# Fitting a minibinder to a strand edge and its flanking helices

An exposed strand edge offers backbone hydrogen bonds, while the helices beside it offer nonpolar side chains mixed with polar ones. A binder must cover the greasy surfaces and compensate the polar groups for the water it displaces. Here that problem is posed by a pyruvate phosphate dikinase AMP/ATP-binding domain-containing protein from Candidatus Pacearchaeota. All structures and outcomes below are computed, not measured.

Target: MKFEYEKVLICVVGQEMVNSEKAGVMFTVNPVNKNKNEIIIEGSFGLGESVVSGQVNLDNYILDKNKLKIISKSINEKRIAIIRDCNGKNKTIKLDNKKANSECLTEKEVIELGKLGIAIEKHYKKPQDIEWAIAGQKIYILQSRAITTL

Starting minibinder: ERFITLAEFYRRAARLAARDNVEIVQYFRIRNGDAADPNIFDLFVLVSDGRFVFIGRYRRPPQ

A model of the two together, with the target as the first chain:
Amino acid sequence: MKFEYEKVLICVVGQEMVNSEKAGVMFTVNPVNKNKNEIIIEGSFGLGESVVSGQVNLDNYILDKNKLKIISKSINEKRIAIIRDCNGKNKTIKLDNKKANSECLTEKEVIELGKLGIAIEKHYKKPQDIEWAIAGQKIYILQSRAITTL
Amino acid sequence: ERFITLAEFYRRAARLAARDNVEIVQYFRIRNGDAADPNIFDLFVLVSDGRFVFIGRYRRPPQ
């Protein structure tokens, strides 16, 4: 088996339970001002549960969709992260001041997320609300759904 | 469209790579959040020429 079918199967199955270093959401249209040329990316450290829990502030990036350029960023204090232990259970940890005030994403990661968002929106033909995670320098797209509040 | 198996996903990806003389950079399994069934996924590949290509729909078997 030339492509190592077994290895590929393990890779795809592994995506189901991503133990992320950072996670977040992306909107392919700015849902606040309805600006179709803006991609909004929000994230924090740890699992996506950190993002949806409301327990931590999120970093916020606005990307120009046509230029693929960051036009605004707001880096917020992120005191905690939810991580997964070796038993598959979530636990909350505290982040030190340096990490809590660091950007969760690099510029490269923001741009690559934006490119994926554009491609996903093109496939579904509607603005999308996308869940993403990053682990091992690899971006995972976990879910996509249409933005229904526009 | 009908659902495909994971085996068919990999076979289609391999045929695309051979046809277009590209490498598969990454396989994506994206849950379709608009579907009522949480086991419905849309399958994509990112290829070395930069394309993000939809391959098919997959329904994860129930537990």

The binder's first strand pairs with target L142 and S144, and its aromatic residues lean against the target's helices. Each variant is made from the running best and compared with it. Substitutions always refer to the binder.

## 1. R29P

R29P is superior by the score and becomes the running best. In the first strand, arginine formed a salt bridge with target E16 and a backbone hydrogen bond to Q15. Proline gives up both but stays against target V12, while binder F41 reaches target Q15. A compact, rigid ring may suit this nonpolar helix face better than a flexible, charged chain.

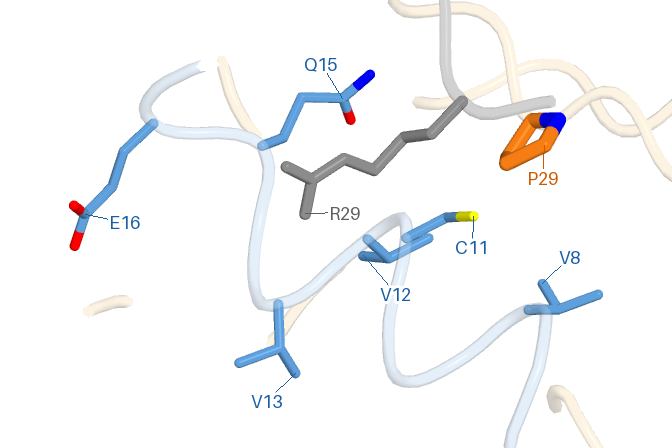
R29P near target V12, Q15 and E16, with the old side chain gray, the new one orange and target residues blue. These views use one predicted model apiece and draw its polar contacts as dashes; the discussion ignores those that don't recur across predictions.

## 2. F44Y

F44Y is predicted to destabilize the complex greatly. This second-strand ring still rests on target H123 and adds a hydrogen bond to it, but binder D42 loses its packing against target Y124, and binder F41 leaves target Q15. The new bond may not repay the cost of accommodating a hydroxyl.

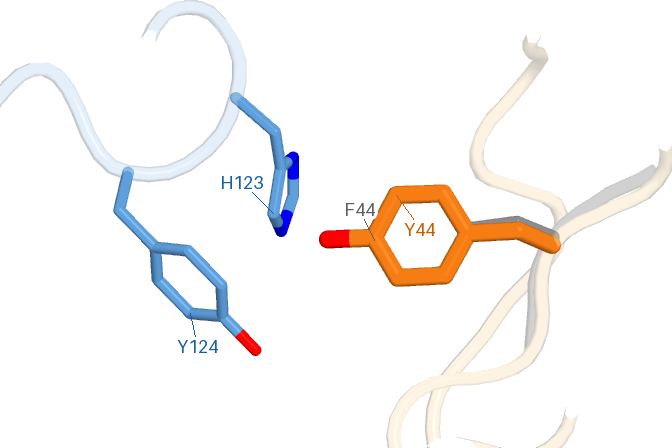
F44Y beside target H123 and Y124.

## 3. D34K

By the score, D34K is far inferior. The loop aspartate lay against target R145 and hydrogen-bonded to the backbone of A146, whereas lysine only grazes S144 and R145. Losing a hydrogen-bond acceptor and bringing positive charge near an arginine probably both hurt.

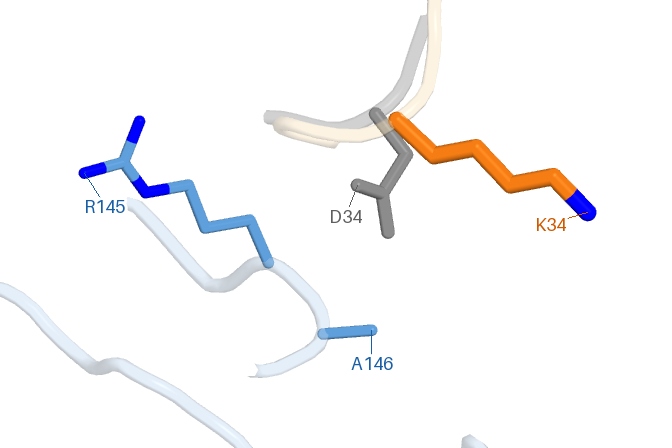
D34K beside target R145 and A146.

## 4. Y10R+A14R+Y58W

Y10R+A14R+Y58W is predicted to stabilize the complex, and all three substitutions join R29P in the running best. In the binder's helix, position 10 trades packing and hydrogen bonds at target E4 and V8 for contact with L9. Position 14 has no lasting contact before or after. In the third strand, tryptophan covers target V13 as well as V12. Broader nonpolar coverage is a plausible benefit, but no single substitution can be credited.

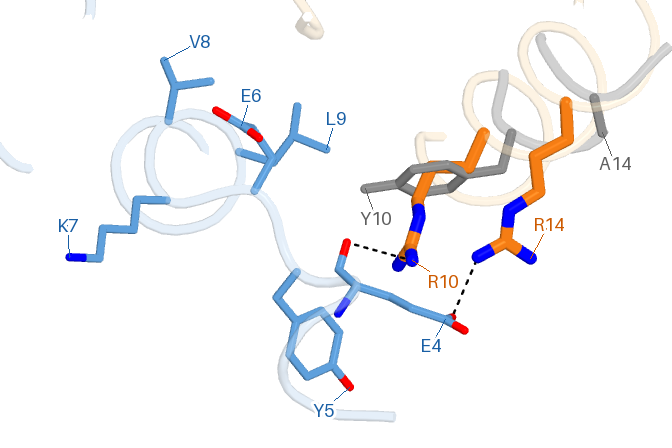
Y10R and A14R near target residues E4 through L9.

## 5. R10Y+V25E+I30V

R10Y+V25E+I30V is far inferior by the score. The binder shifts, and position 10 moves from target L9 back to E4 and V8. In the first strand, the shorter V30 no longer reaches target I120, while position 25 remains without a steady partner. Binder P29 also loses target V8 and L9. The cost cannot be divided among the substitutions from this variant alone.

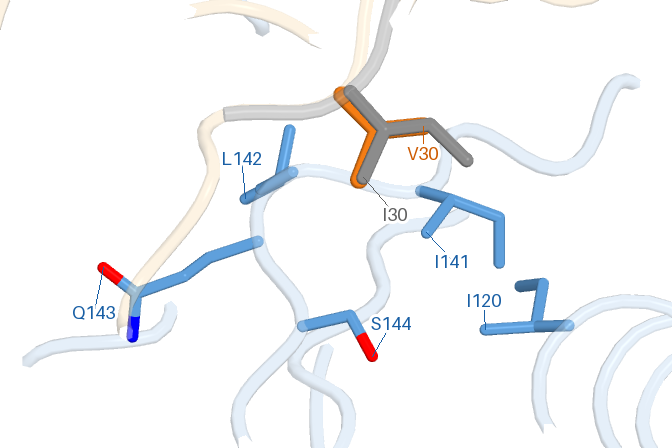
I30V near target I120, I141 and Q143.

## 6. Q63M

Q63M leaves predicted stability about the same and is not kept. Either side chain lies against target Q15, which suggests that the binder's terminal residue has no particular need for an amide.

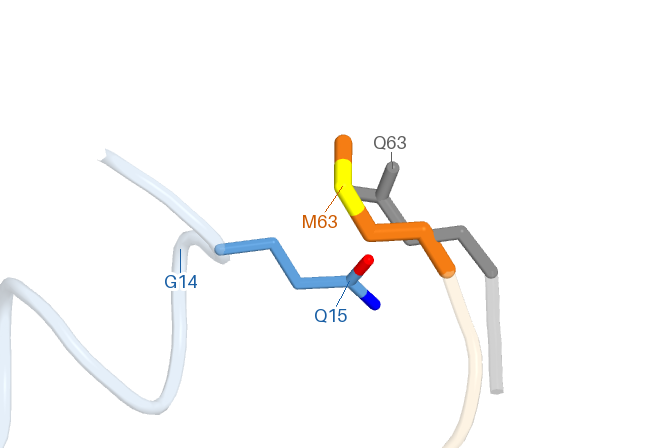
Q63M beside target G14 and Q15.

## 7. P61S

P61S is roughly equivalent by the score, so the running best stands. The loop proline only brushed target Q15, and serine finds no steady partner. A few contacts with the target's first helix rearrange, but the position itself appears peripheral.

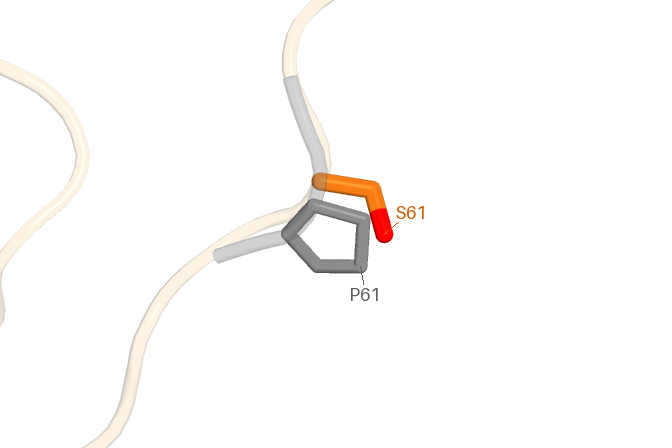
P61S, with no target residue near enough to be drawn.

## 8. F28Y+D34A+D42R

A large destabilization is predicted for F28Y+D34A+D42R. In the first strand, Y28 still meets target L116 and I141, but brings a hydroxyl to a nonpolar patch. In the second, R42 preserves a hydrogen bond to target Y124. Binder A34 loses the bond to target A146, as lysine did, which fits a need for aspartate without clearing the other substitutions.

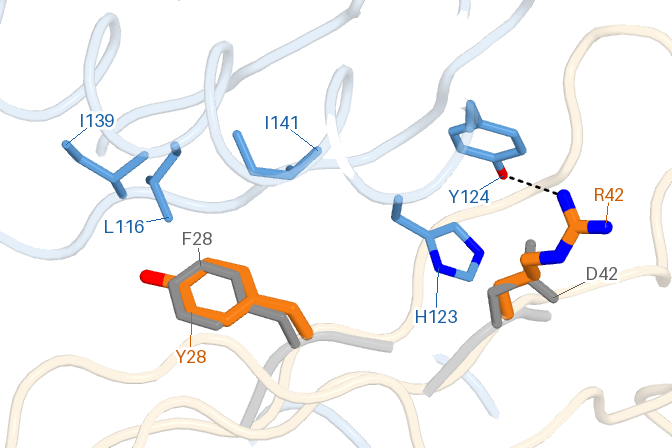
F28Y and D42R with target L116, H123, Y124 and I141.

## 9. R31A+N32K+F54Y

R31A+N32K+F54Y comes out about level by the score and is set aside. Binder A31 loses the side-chain hydrogen bond to target Q143 but retains backbone pairing with L142 and S144. Removing a positive charge near target R145 may offset that loss. Position 32 stays at the margin of the interface, and the third-strand ring at 54 stays on target H123.

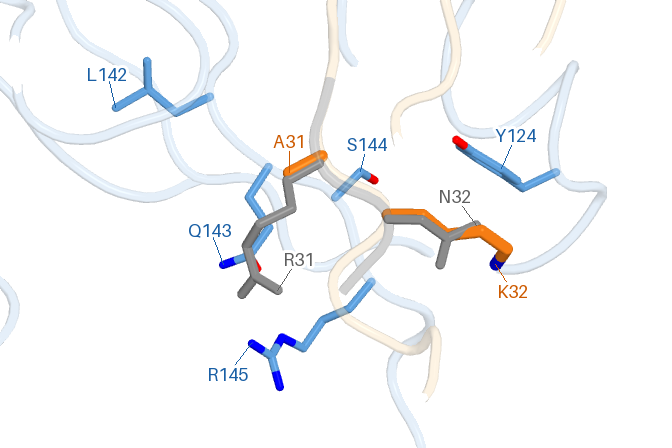
R31A and N32K near target Y124 and L142 through R145.

## 10. F41M

F41M has little predicted effect on stability and is not carried forward. This second-strand position moves from target V12 to G14 as the binder shifts. Binder P29 exchanges target V8, L9 and V12 for V13, and binder L6 and Y27 pick up target I10. One nonpolar arrangement seems to replace another.

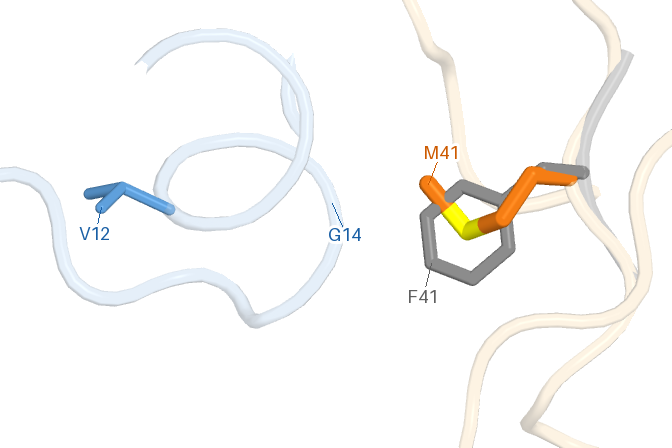
F41M near target V12 and G14.

## 11. Y27H+I30N+R60L

Y27H+I30N+R60L is predicted to destabilize the complex severely. The binder repositions, and its H27 gains a hydrogen bond to the backbone of target V12 while loop position 60 loses one. Binder N30 gives up isoleucine's packing against target I120, I141 and Q143. A polar amide in this largely nonpolar seat is a likely cause, though it is not tested alone.

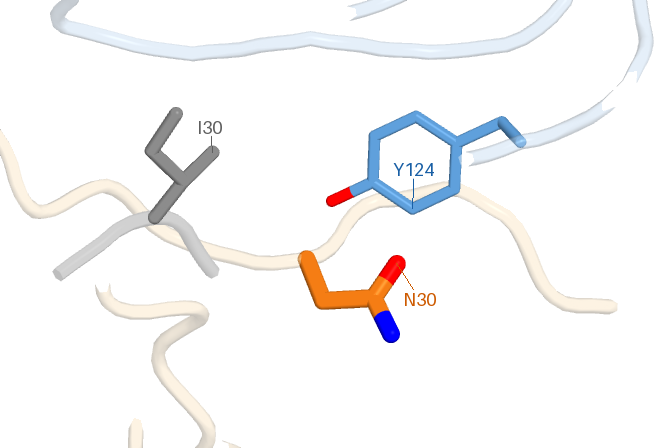
I30N near target Y124, with the old binder laid onto the new pose.

## 12. R10F+F28L+P29L

The score places R10F+F28L+P29L as far inferior. Binder F10 spreads over target E4, Y5 and V8, but L28 scarcely reaches target L116 and I141. Binder L29 regains the backbone hydrogen bond to target Q15 while losing L9. The added helix contacts apparently cannot make up for poorer packing along the binder's sheet.

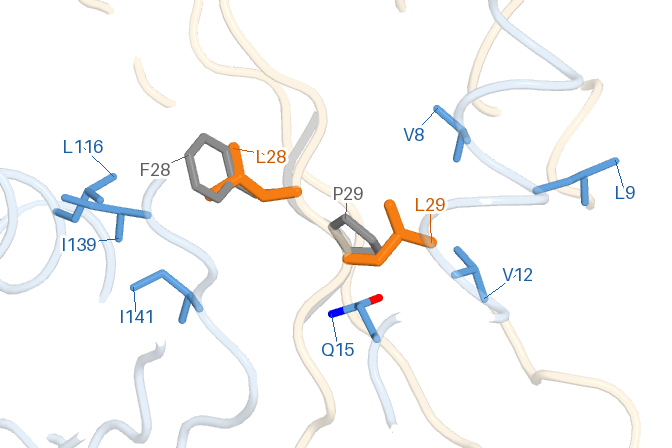
P29L and F28L with target V8, L9, V12, L116 and I141.

## 13. R10Y+R14A+P29R

R10Y+R14A+P29R is inferior by the score. These reversions leave W58 as the only difference from the start. The pose moves, positions 10 and 14 make no steady contact, and R29 lacks proline's fit against target V8, L9 and V12. Binder W58 also loses target V12, so its placement may depend on the other retained substitutions.

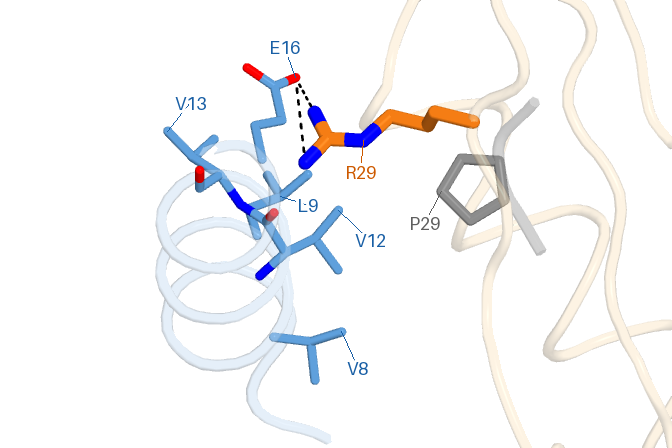
P29R near target V8, L9, V12 and E16.

## 14. R60H

Predicted stability hardly changes with R60H, and arginine is retained. Histidine gives up the hydrogen bond to the backbone of target V12 and the packing on V12 and Q15, merely skimming V13. Either those contacts contribute little, or new ones from binder L6 and R10 compensate.

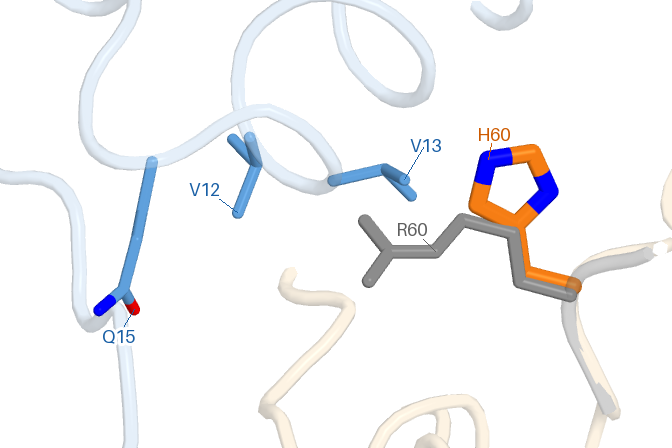
R60H near target V12, V13 and Q15.

## 15. I30V

On its own, I30V is about equal by the score and is not adopted. Valine loses target I120 but keeps I141 and Q143, and the binder's helix gains contacts with target Y5 and L9. The large loss in variant 5 therefore probably arises from R10Y, V25E or the combination.

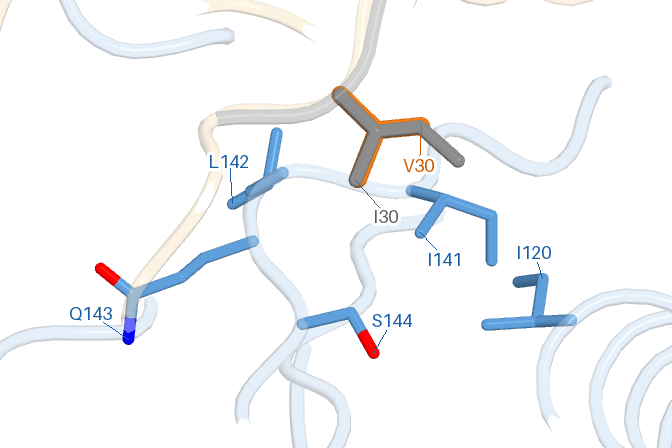
I30V beside target I120, I141 and Q143.

## 16. P29A+F44N+R60W

P29A+F44N+R60W is predicted to destabilize the complex strongly. Alanine loses most of proline's contact with the target's first helix, asparagine leaves target H123 and Y124, and tryptophan only grazes target V13. Since position 60 tolerates a similar loss with histidine, reduced packing at 29 and 44 is the likelier explanation.

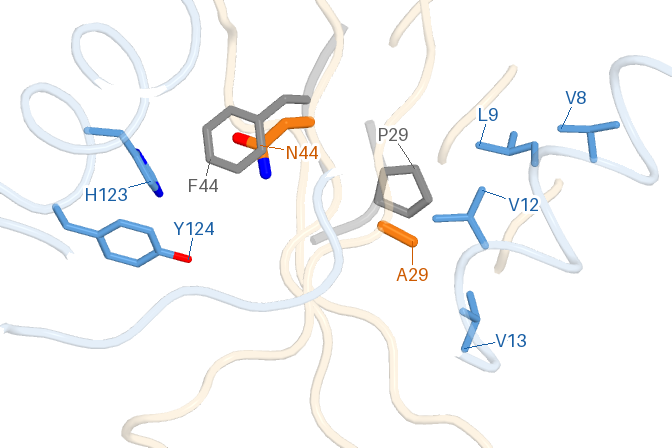
P29A and F44N with target V8, L9, V12, H123 and Y124.

## The resulting design

The overall best is variant 4, carrying Y10R+A14R+R29P+Y58W. It is far superior to the start by the score, and its interface is predicted with confidence.

Final sequence: ERFITLAEFRRRARRLAARDNVEIVQYFPIRNGDAADPNIFDLFVLVSDGRFVFIGRWRRPPQ

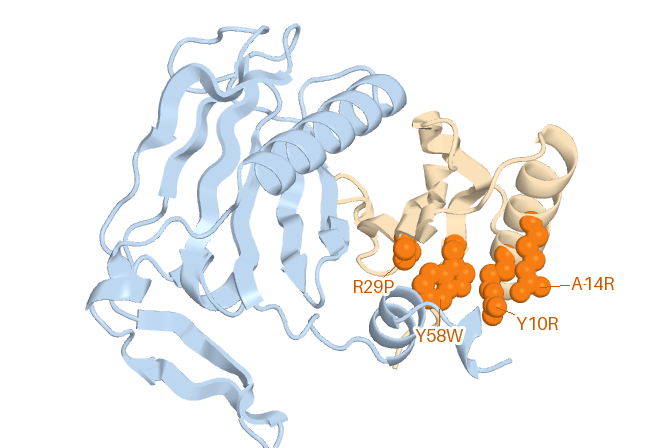
The final complex, with the target pale blue, the binder pale orange and side chains that differ from the start as orange spheres.

## What this target wants

The predictions favor a binder whose backbone at 31 and 33 pairs with the target's strand edge at L142 and S144, followed by aspartate at 34 beside target R145 and A146.

Around that pairing, they favor nonpolar packing. Proline at 29 fits target V8, L9 and V12. Tryptophan at 58 covers target V12 and V13, though its benefit is seen only together with arginines at 10 and 14. Phenylalanines at 28, 44 and 52 cover the target helix from L116 to Y124, alongside an aromatic ring at 54 and isoleucine or valine at 30. The side chains at 31, 32, 41, 60, 61 and 63 appear tolerant of the replacements tried.

The predictions argue most directly against lysine at 34, tyrosine at 44 and arginine at 29. With less certainty, because the evidence comes from combined substitutions, they also disfavor replacing phenylalanine at 28, putting a polar residue at 30 or removing the ring at 44.